# Fitting a nanobody to a pterin-4-alpha-carbinolamine dehydratase

A tryptophan sits in a loop on a putative pterin-4-alpha-carbinolamine dehydratase from Chloroflexota, beside strands rich in glutamate. This patch is the site for our nanobody (VHH).

Target sequence: MSLLNKDCVKTRAETPKLQDTEIKELLKETPCWTISHETKIPHLIREFEFSDFASSLEFVNQVGVDSDKQDHHPKIVLEWGLVRVEWWTHSIGGLHINDFIMAFRCDRIYE

Starting nanobody: QVQLQESGGGLVQAGGSLRLSCAASGNISSLKKMGWYRQAPGKEREFVAAILRKGNTKYADSVKGRFTISRDNAKNTVYLQMNSLKPEDTAVYYCASSFEEYWGQGTQVTVSS

Here is the predicted structure of the unmutated complex.
């Protein structure tokens, strides 16, 4: 399945979470991302490197604009030289195709 | 899961030098930024230096010109070369990963006058 040029879709509370096999396949499209189990809800996470704070901030702004357009928003942590982006779908308490779509879009923004 | 282990602390006279090491093991592919922090008795932990995998560095003003952070990516080790040490550099020195997600146990540095 290709994530290229995909837009986020509406989710509802009864929408099923992705199964482990689906997640494994989607991670092939986003190979720099990992799944974190630090909380009860798994998060799709990547840390992006930058040479300075200004370029990190520019990246964060670009992700923010795209998140508003797609109506799906991440957790972002910004430090000097590094941005961590986390995706999950709060309404279903888990991972959804939208999380991988947005992860892929972040990768495109970073390139 | 990442484990960080500091070494190289000790007692040194003012004006002397020490080199701290921080060896990382485990899932080290996530270690894009490494840093040194220190905590003196009764004080808050404070930033000392950081280094990115690509080599960019940042220093606290209080150590700039005296301390040098470096890394050996092949050995998964980060170093802090501390020159021209002062009594106010006395502290427990900690290494930490990106976003302070993982911490070492700390190594004591004591600078006598």

Numbering runs sequentially along each chain, rather than by an antibody scheme. Every structure and verdict here comes from computation, with nothing measured at the bench.

The tryptophan is the target's W80, and its acidic neighbors include E47, E49 and E79. Each mutant makes one substitution in the nanobody and is compared with the parent, the leading design at that point.

## K32M

What happens when a CDR1 lysine becomes methionine?

Result: The substitution is computed to be neutral. M32 lies against the target's E47, E49 and L82, as lysine did. Nearby, the binder's R53 loses its salt bridge to target E49, while binder L52 and K54 gain contact with that glutamate. These shifts may cancel out, and the parent stays.

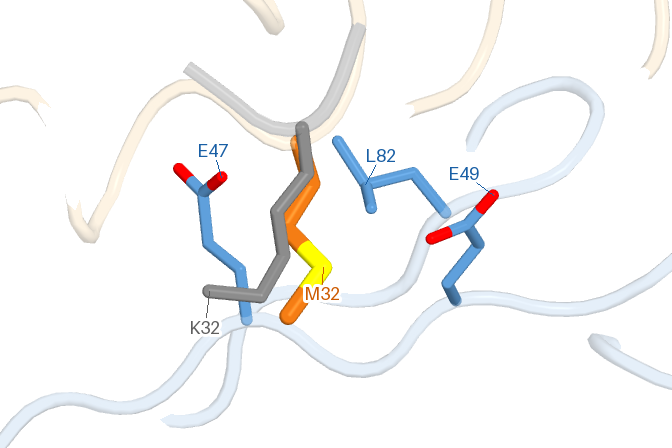
K32M near target E47, E49 and L82, with the old side chain in gray, the new one in orange and target residues in blue. Here and below, any dashes link polar atoms that lie close in one sampled model; a bond that most other predictions lack is treated as absent in the text.

## K58Y

How does tyrosine fare at this CDR2 position?

Result: It is computed to be unfavorable. K58 rests against the target's W80, and although an aromatic partner might seem a natural match, the mutant cannot be placed reliably.

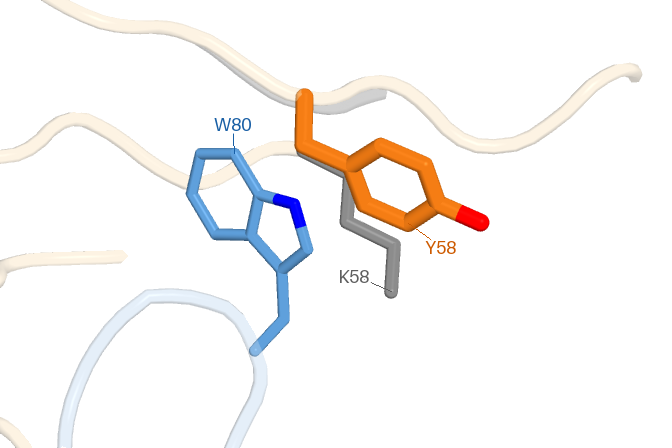
K58Y beside target W80.

## S98L

What does leucine do in place of a CDR3 serine?

Result: This mutant is computed to be strongly unfavorable. S98 only grazes the target's E47 and L82, and with leucine no dependable complex emerges. There may be too little room for a larger side chain.

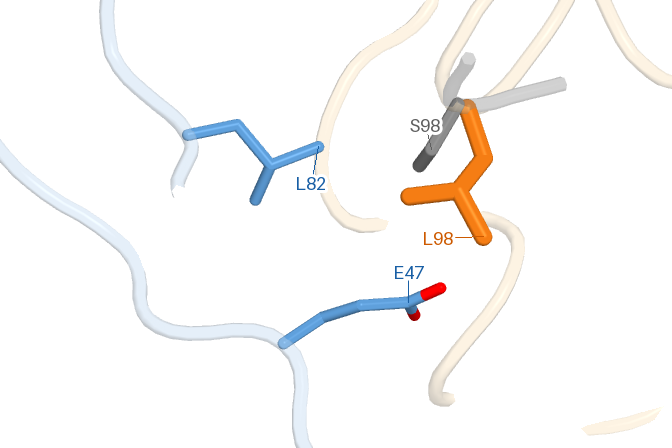
S98L with target E47 and L82.

## F99H

Can histidine stand in for the CDR3 phenylalanine?

Result: The swap is computed to be highly unfavorable. F99 spreads across the target's E47, V77, E79, L82 and R84, and its backbone hydrogen-bonds to E79. The mutant's binding mode is uncertain, perhaps because a smaller, more polar ring covers those carbon surfaces poorly.

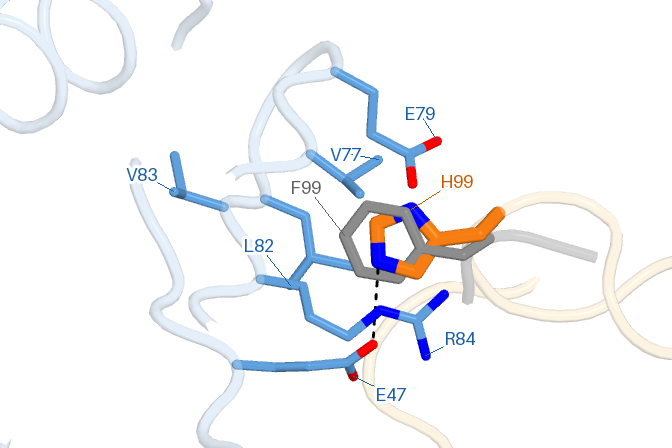
F99H among target E47, V77, E79, L82, V83 and R84.

## F99R

What about arginine at the same position?

Result: Arginine is also computed to be strongly unfavorable, with no trustworthy placement. Despite the nearby glutamates, the patch that F99 covers includes the target's hydrophobic V77 and L82 and positive R84, a likely mismatch for a flexible cation.

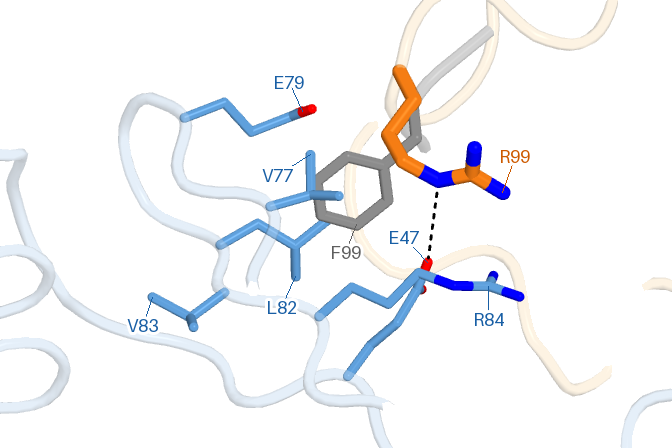
F99R among target E47, V77, E79, L82, V83 and R84.

## K33F

How does phenylalanine compare with lysine here in CDR1?

Result: K33F is computed to be unfavorable. K33 forms a salt bridge with the target's E79, leans on W80 and hydrogen-bonds to its backbone. Phenylalanine's side chain can make neither polar interaction, which may be why the predicted complex becomes unreliable.

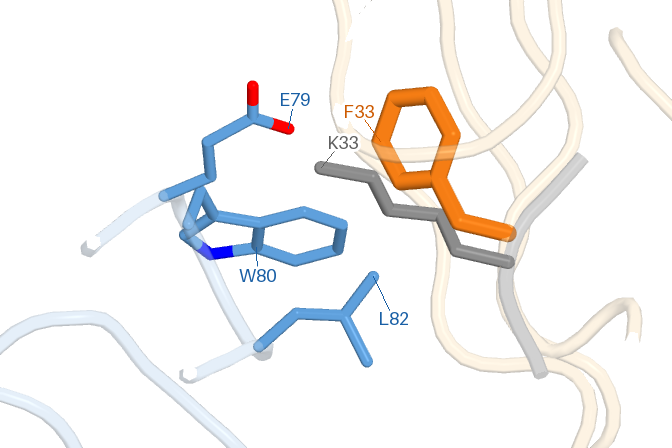
K33F with target E79, W80 and L82.

## K33R

And if that lysine becomes arginine?

Result: The change is computed to be favorable. R33 keeps lysine's interactions and adds packing against the target's E79 and L82. Its broad, flat guanidinium group plausibly fills the space better while preserving the charge. The gain comes even though binder F99 loses its backbone hydrogen bond to target E79, and binder E100 now sits near that like charge. This mutant becomes the parent.

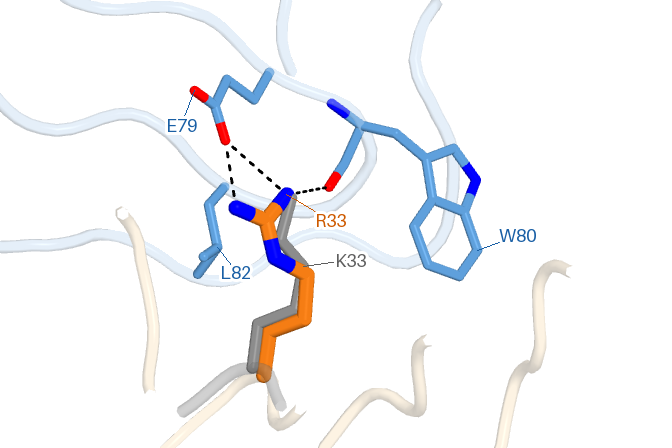
K33R with target E79, W80 and L82.

## F99W

What does tryptophan do at position 99 of CDR3?

Result: Tryptophan is computed to be favorable. W99 covers the target's E47, V77, E79, L82 and R84, as phenylalanine did, and adds a hydrogen bond to E47. Unlike histidine or arginine, indole combines a donor with a large hydrophobic face, which probably suits this mixed surface. The parent now carries K33R and F99W.

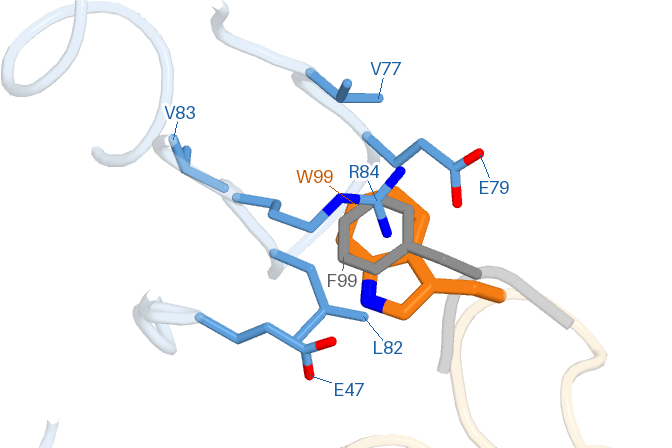
F99W among target E47, V77, E79, L82, V83 and R84.

## S98D

How is aspartate received at position 98?

Result: It is computed to be highly unfavorable. The parent's serine just brushes target L82, and the mutant has no convincing docked arrangement. Added negative charge may hurt, but leucine's similar outcome suggests a tight spot or a role for serine in shaping CDR3.

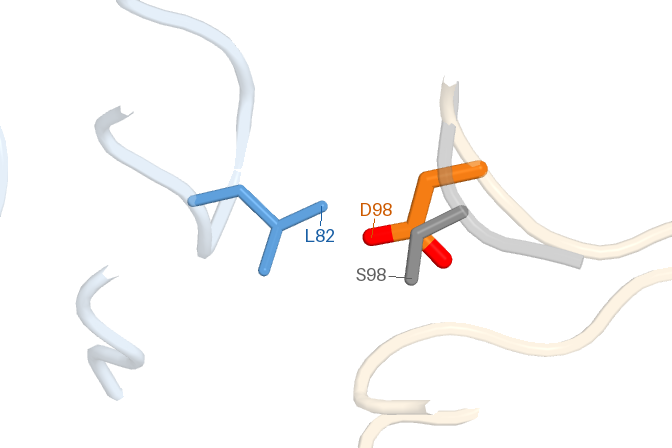
S98D, overlaid on the parent's pose, near target L82.

## K32A

What follows from trimming lysine 32 to alanine?

Result: The mutant is computed to be favorable. A32 touches only the target's E49, giving up lysine's contacts with E47 and L82, so the contacts do not explain the gain. Since methionine made no difference, shedding length may matter more than shedding charge. K32A joins the parent.

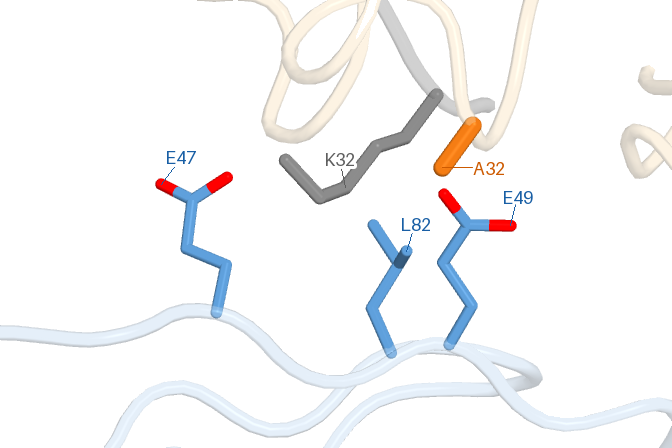
K32A with target E47, E49 and L82.

## K58R

How does arginine compare with lysine at position 58?

Result: The exchange is computed to be neutral. Either long, positive side chain lies against the target's W80, and the parent keeps its lysine.

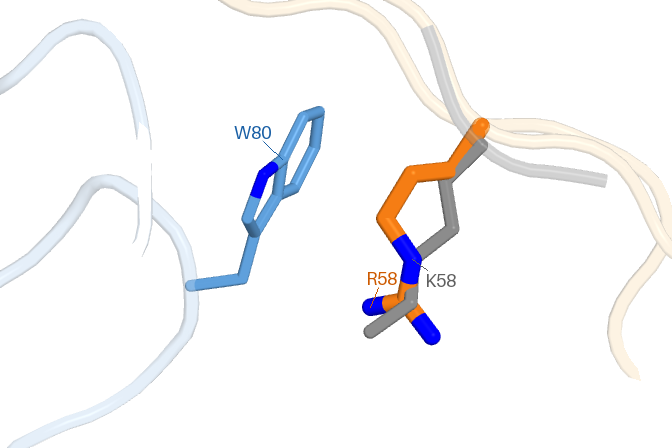
K58R beside target W80.

## K58D

What if the charge there is reversed?

Result: Reversal is computed to be unfavorable. D58 still touches the target's W80, so contact alone is not enough. A cation probably suits the electron-rich ring and acidic site better, consistent with the arginine and tyrosine mutants.

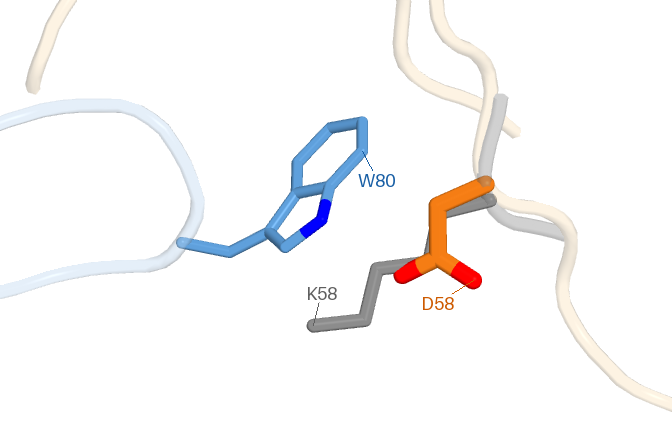
K58D beside target W80.

## A50L

What does leucine do in place of this CDR2 alanine?

Result: A50L is computed to be unfavorable. Alanine scarcely reaches the target's W80, whereas leucine makes fuller contact. That does not account for the loss, though the added bulk might crowd neighboring binder residues.

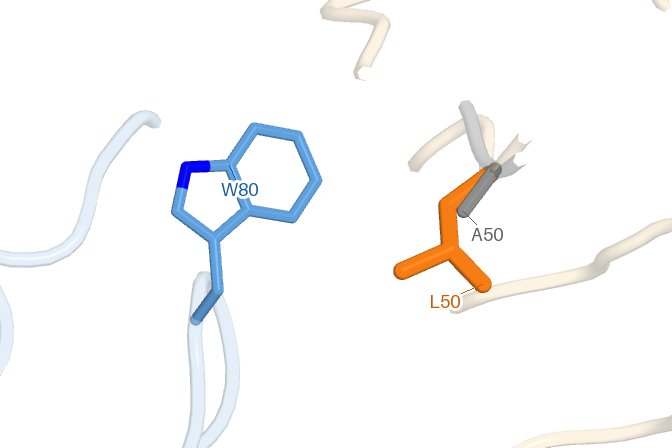
A50L beside target W80.

## L52F

How does phenylalanine fare in place of the CDR2 leucine?

Result: The substitution is computed to be strongly unfavorable. L52 nestles against the target's S51, W80 and G81, while the mutant's position on the target is unresolved. A rigid ring may not fit so close to these loops.

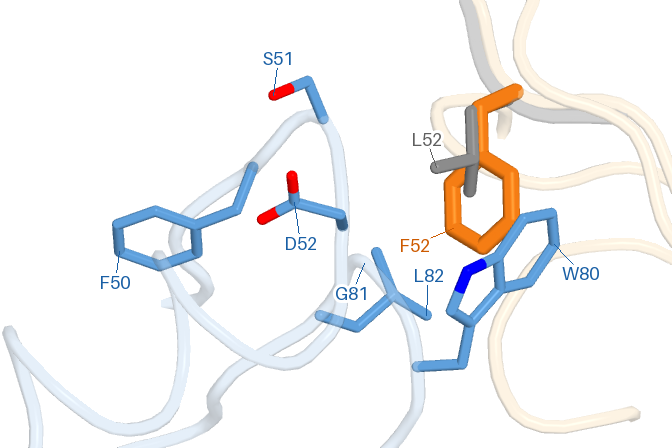
L52F, overlaid on the parent's pose, with target S51, W80, G81 and their neighbors.

## K58P

What happens with proline at position 58?

Result: Proline is computed to be highly unfavorable, and no credible complex is found. It removes the long cation lying against target W80 and may also distort the binder's backbone, which could explain the larger penalty than with tyrosine or aspartate.

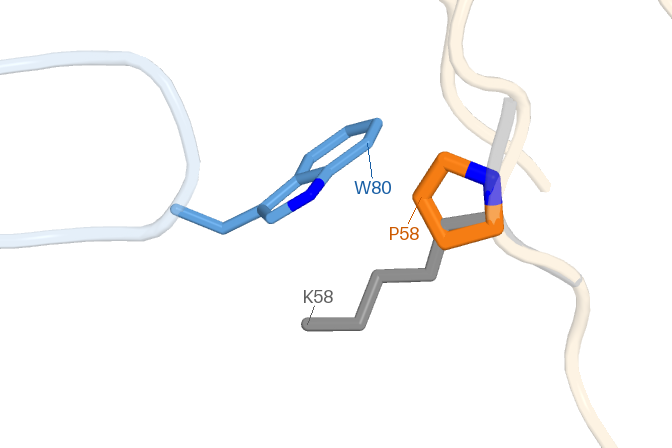
K58P, overlaid on the parent's pose, beside target W80.

## R53K

Is lysine interchangeable with the CDR2 arginine?

Result: This swap is computed to be unfavorable. R53 lies against the target's E49 and forms a salt bridge with it, whereas K53 makes only glancing contact. Arginine's reach and forked tip seem to matter beyond its charge.

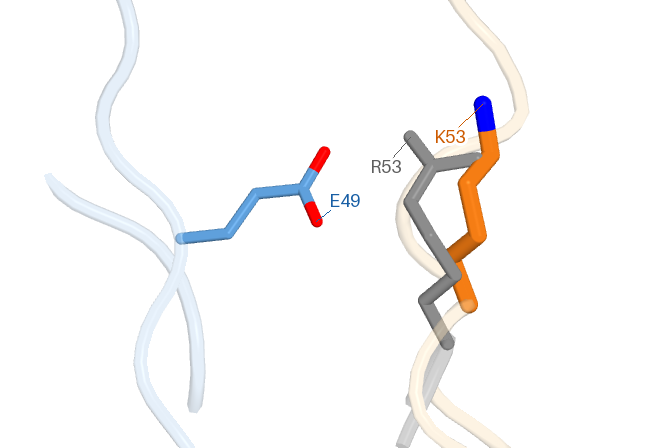
R53K with target E49.

## N56F

What does an aromatic ring do at position 56 of CDR2?

Result: The mutant is computed to be unfavorable. F56 still touches the target's S51 but lacks asparagine's hydrogen bond to its backbone. The binder's L52 also loses contact with S51. Both losses probably contribute.

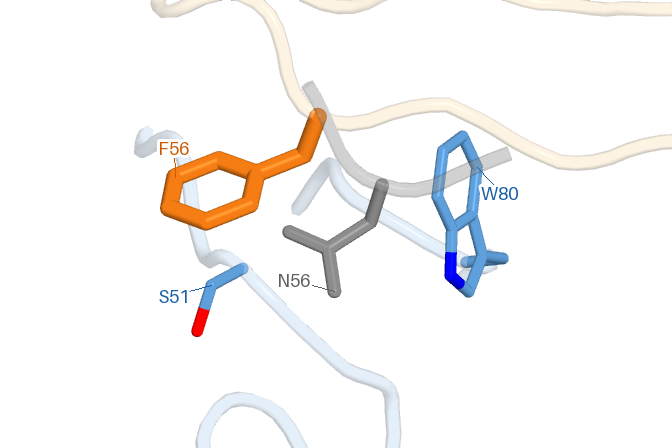
N56F with target S51 and W80.

## R53I

How does isoleucine fare at position 53?

Result: It is computed to be strongly unfavorable. The salt bridge disappears, and I53 hardly meets the target's E49. Lysine's smaller penalty suggests that positive charge is worth something here even without the bridge.

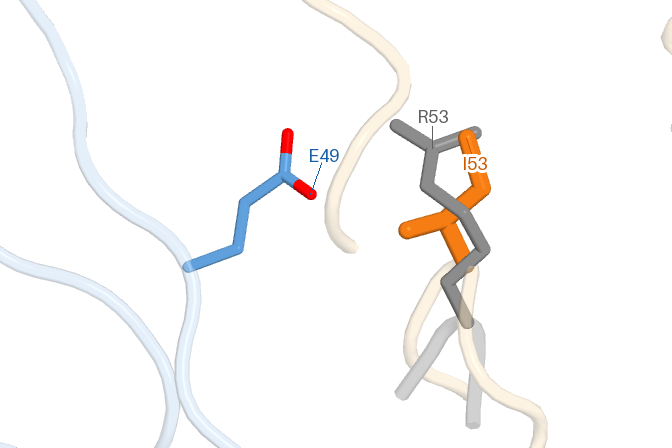
R53I with target E49.

## L52N

Can asparagine replace leucine 52?

Result: L52N is computed to be highly unfavorable, leaving the docking in doubt. Asparagine is close to leucine in size but polar, a likely mismatch where L52 meets the target's S51, W80 and G81. Taken with phenylalanine, this suggests that both shape and hydrophobicity matter.

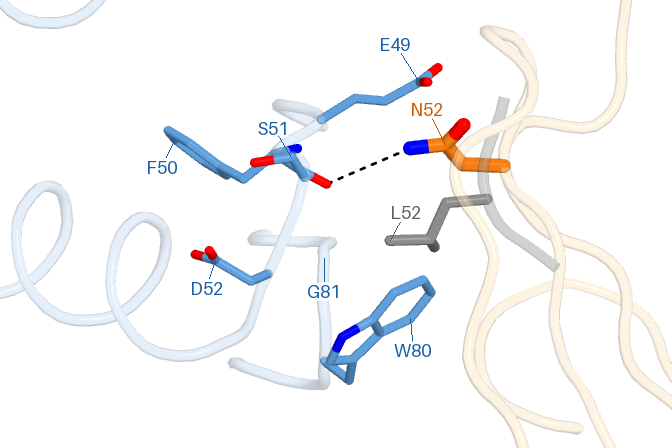
L52N, overlaid on the parent's pose, with target S51, W80, G81 and their neighbors.

## The final design

The best design carries K32A, K33R and F99W. It is computed to be far more favorable than the starting nanobody, although the predicted interface is only moderately confident.

Final sequence: QVQLQESGGGLVQAGGSLRLSCAASGNISSLARMGWYRQAPGKEREFVAAILRKGNTKYADSVKGRFTISRDNAKNTVYLQMNSLKPEDTAVYYCASSWEEYWGQGTQVTVSS

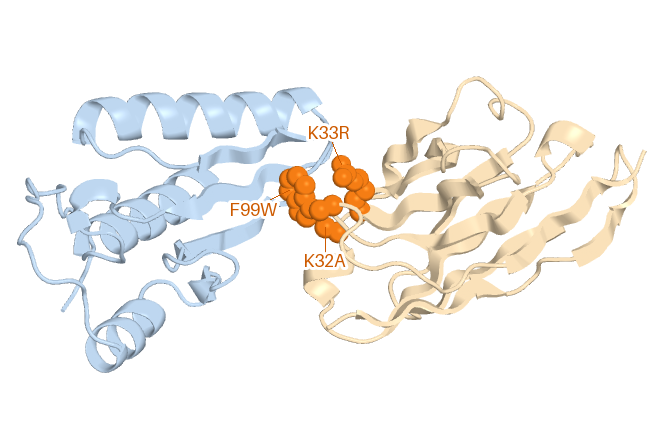
The final complex, with the target in pale blue, the binder in pale orange and side chains that differ from the start as orange spheres.

## What this target wants

On the strands, the predictions favor a large aromatic at binder position 99, best of all tryptophan, which covers the target's V77 and L82 and hydrogen-bonds to E47. They favor arginine over lysine at binder positions 33 and 53, paired with target E79 and E49 respectively.

Around the target's W80, they favor leucine at binder position 52 and lysine or arginine at 58. Asparagine at 56 supplies a hydrogen bond to the backbone of target S51. Small residues do best elsewhere in the binder: alanine at 32 and 50, and serine at 98.

The predictions argue against bulk at 50 and 98, acids at 58 and 98, proline at 58, histidine or arginine at 99, asparagine at 52, and isoleucine at 53. They also argue against adding rings near W80 or S51, since the aromatics tried at binder positions 33, 52, 56 and 58 all lose ground.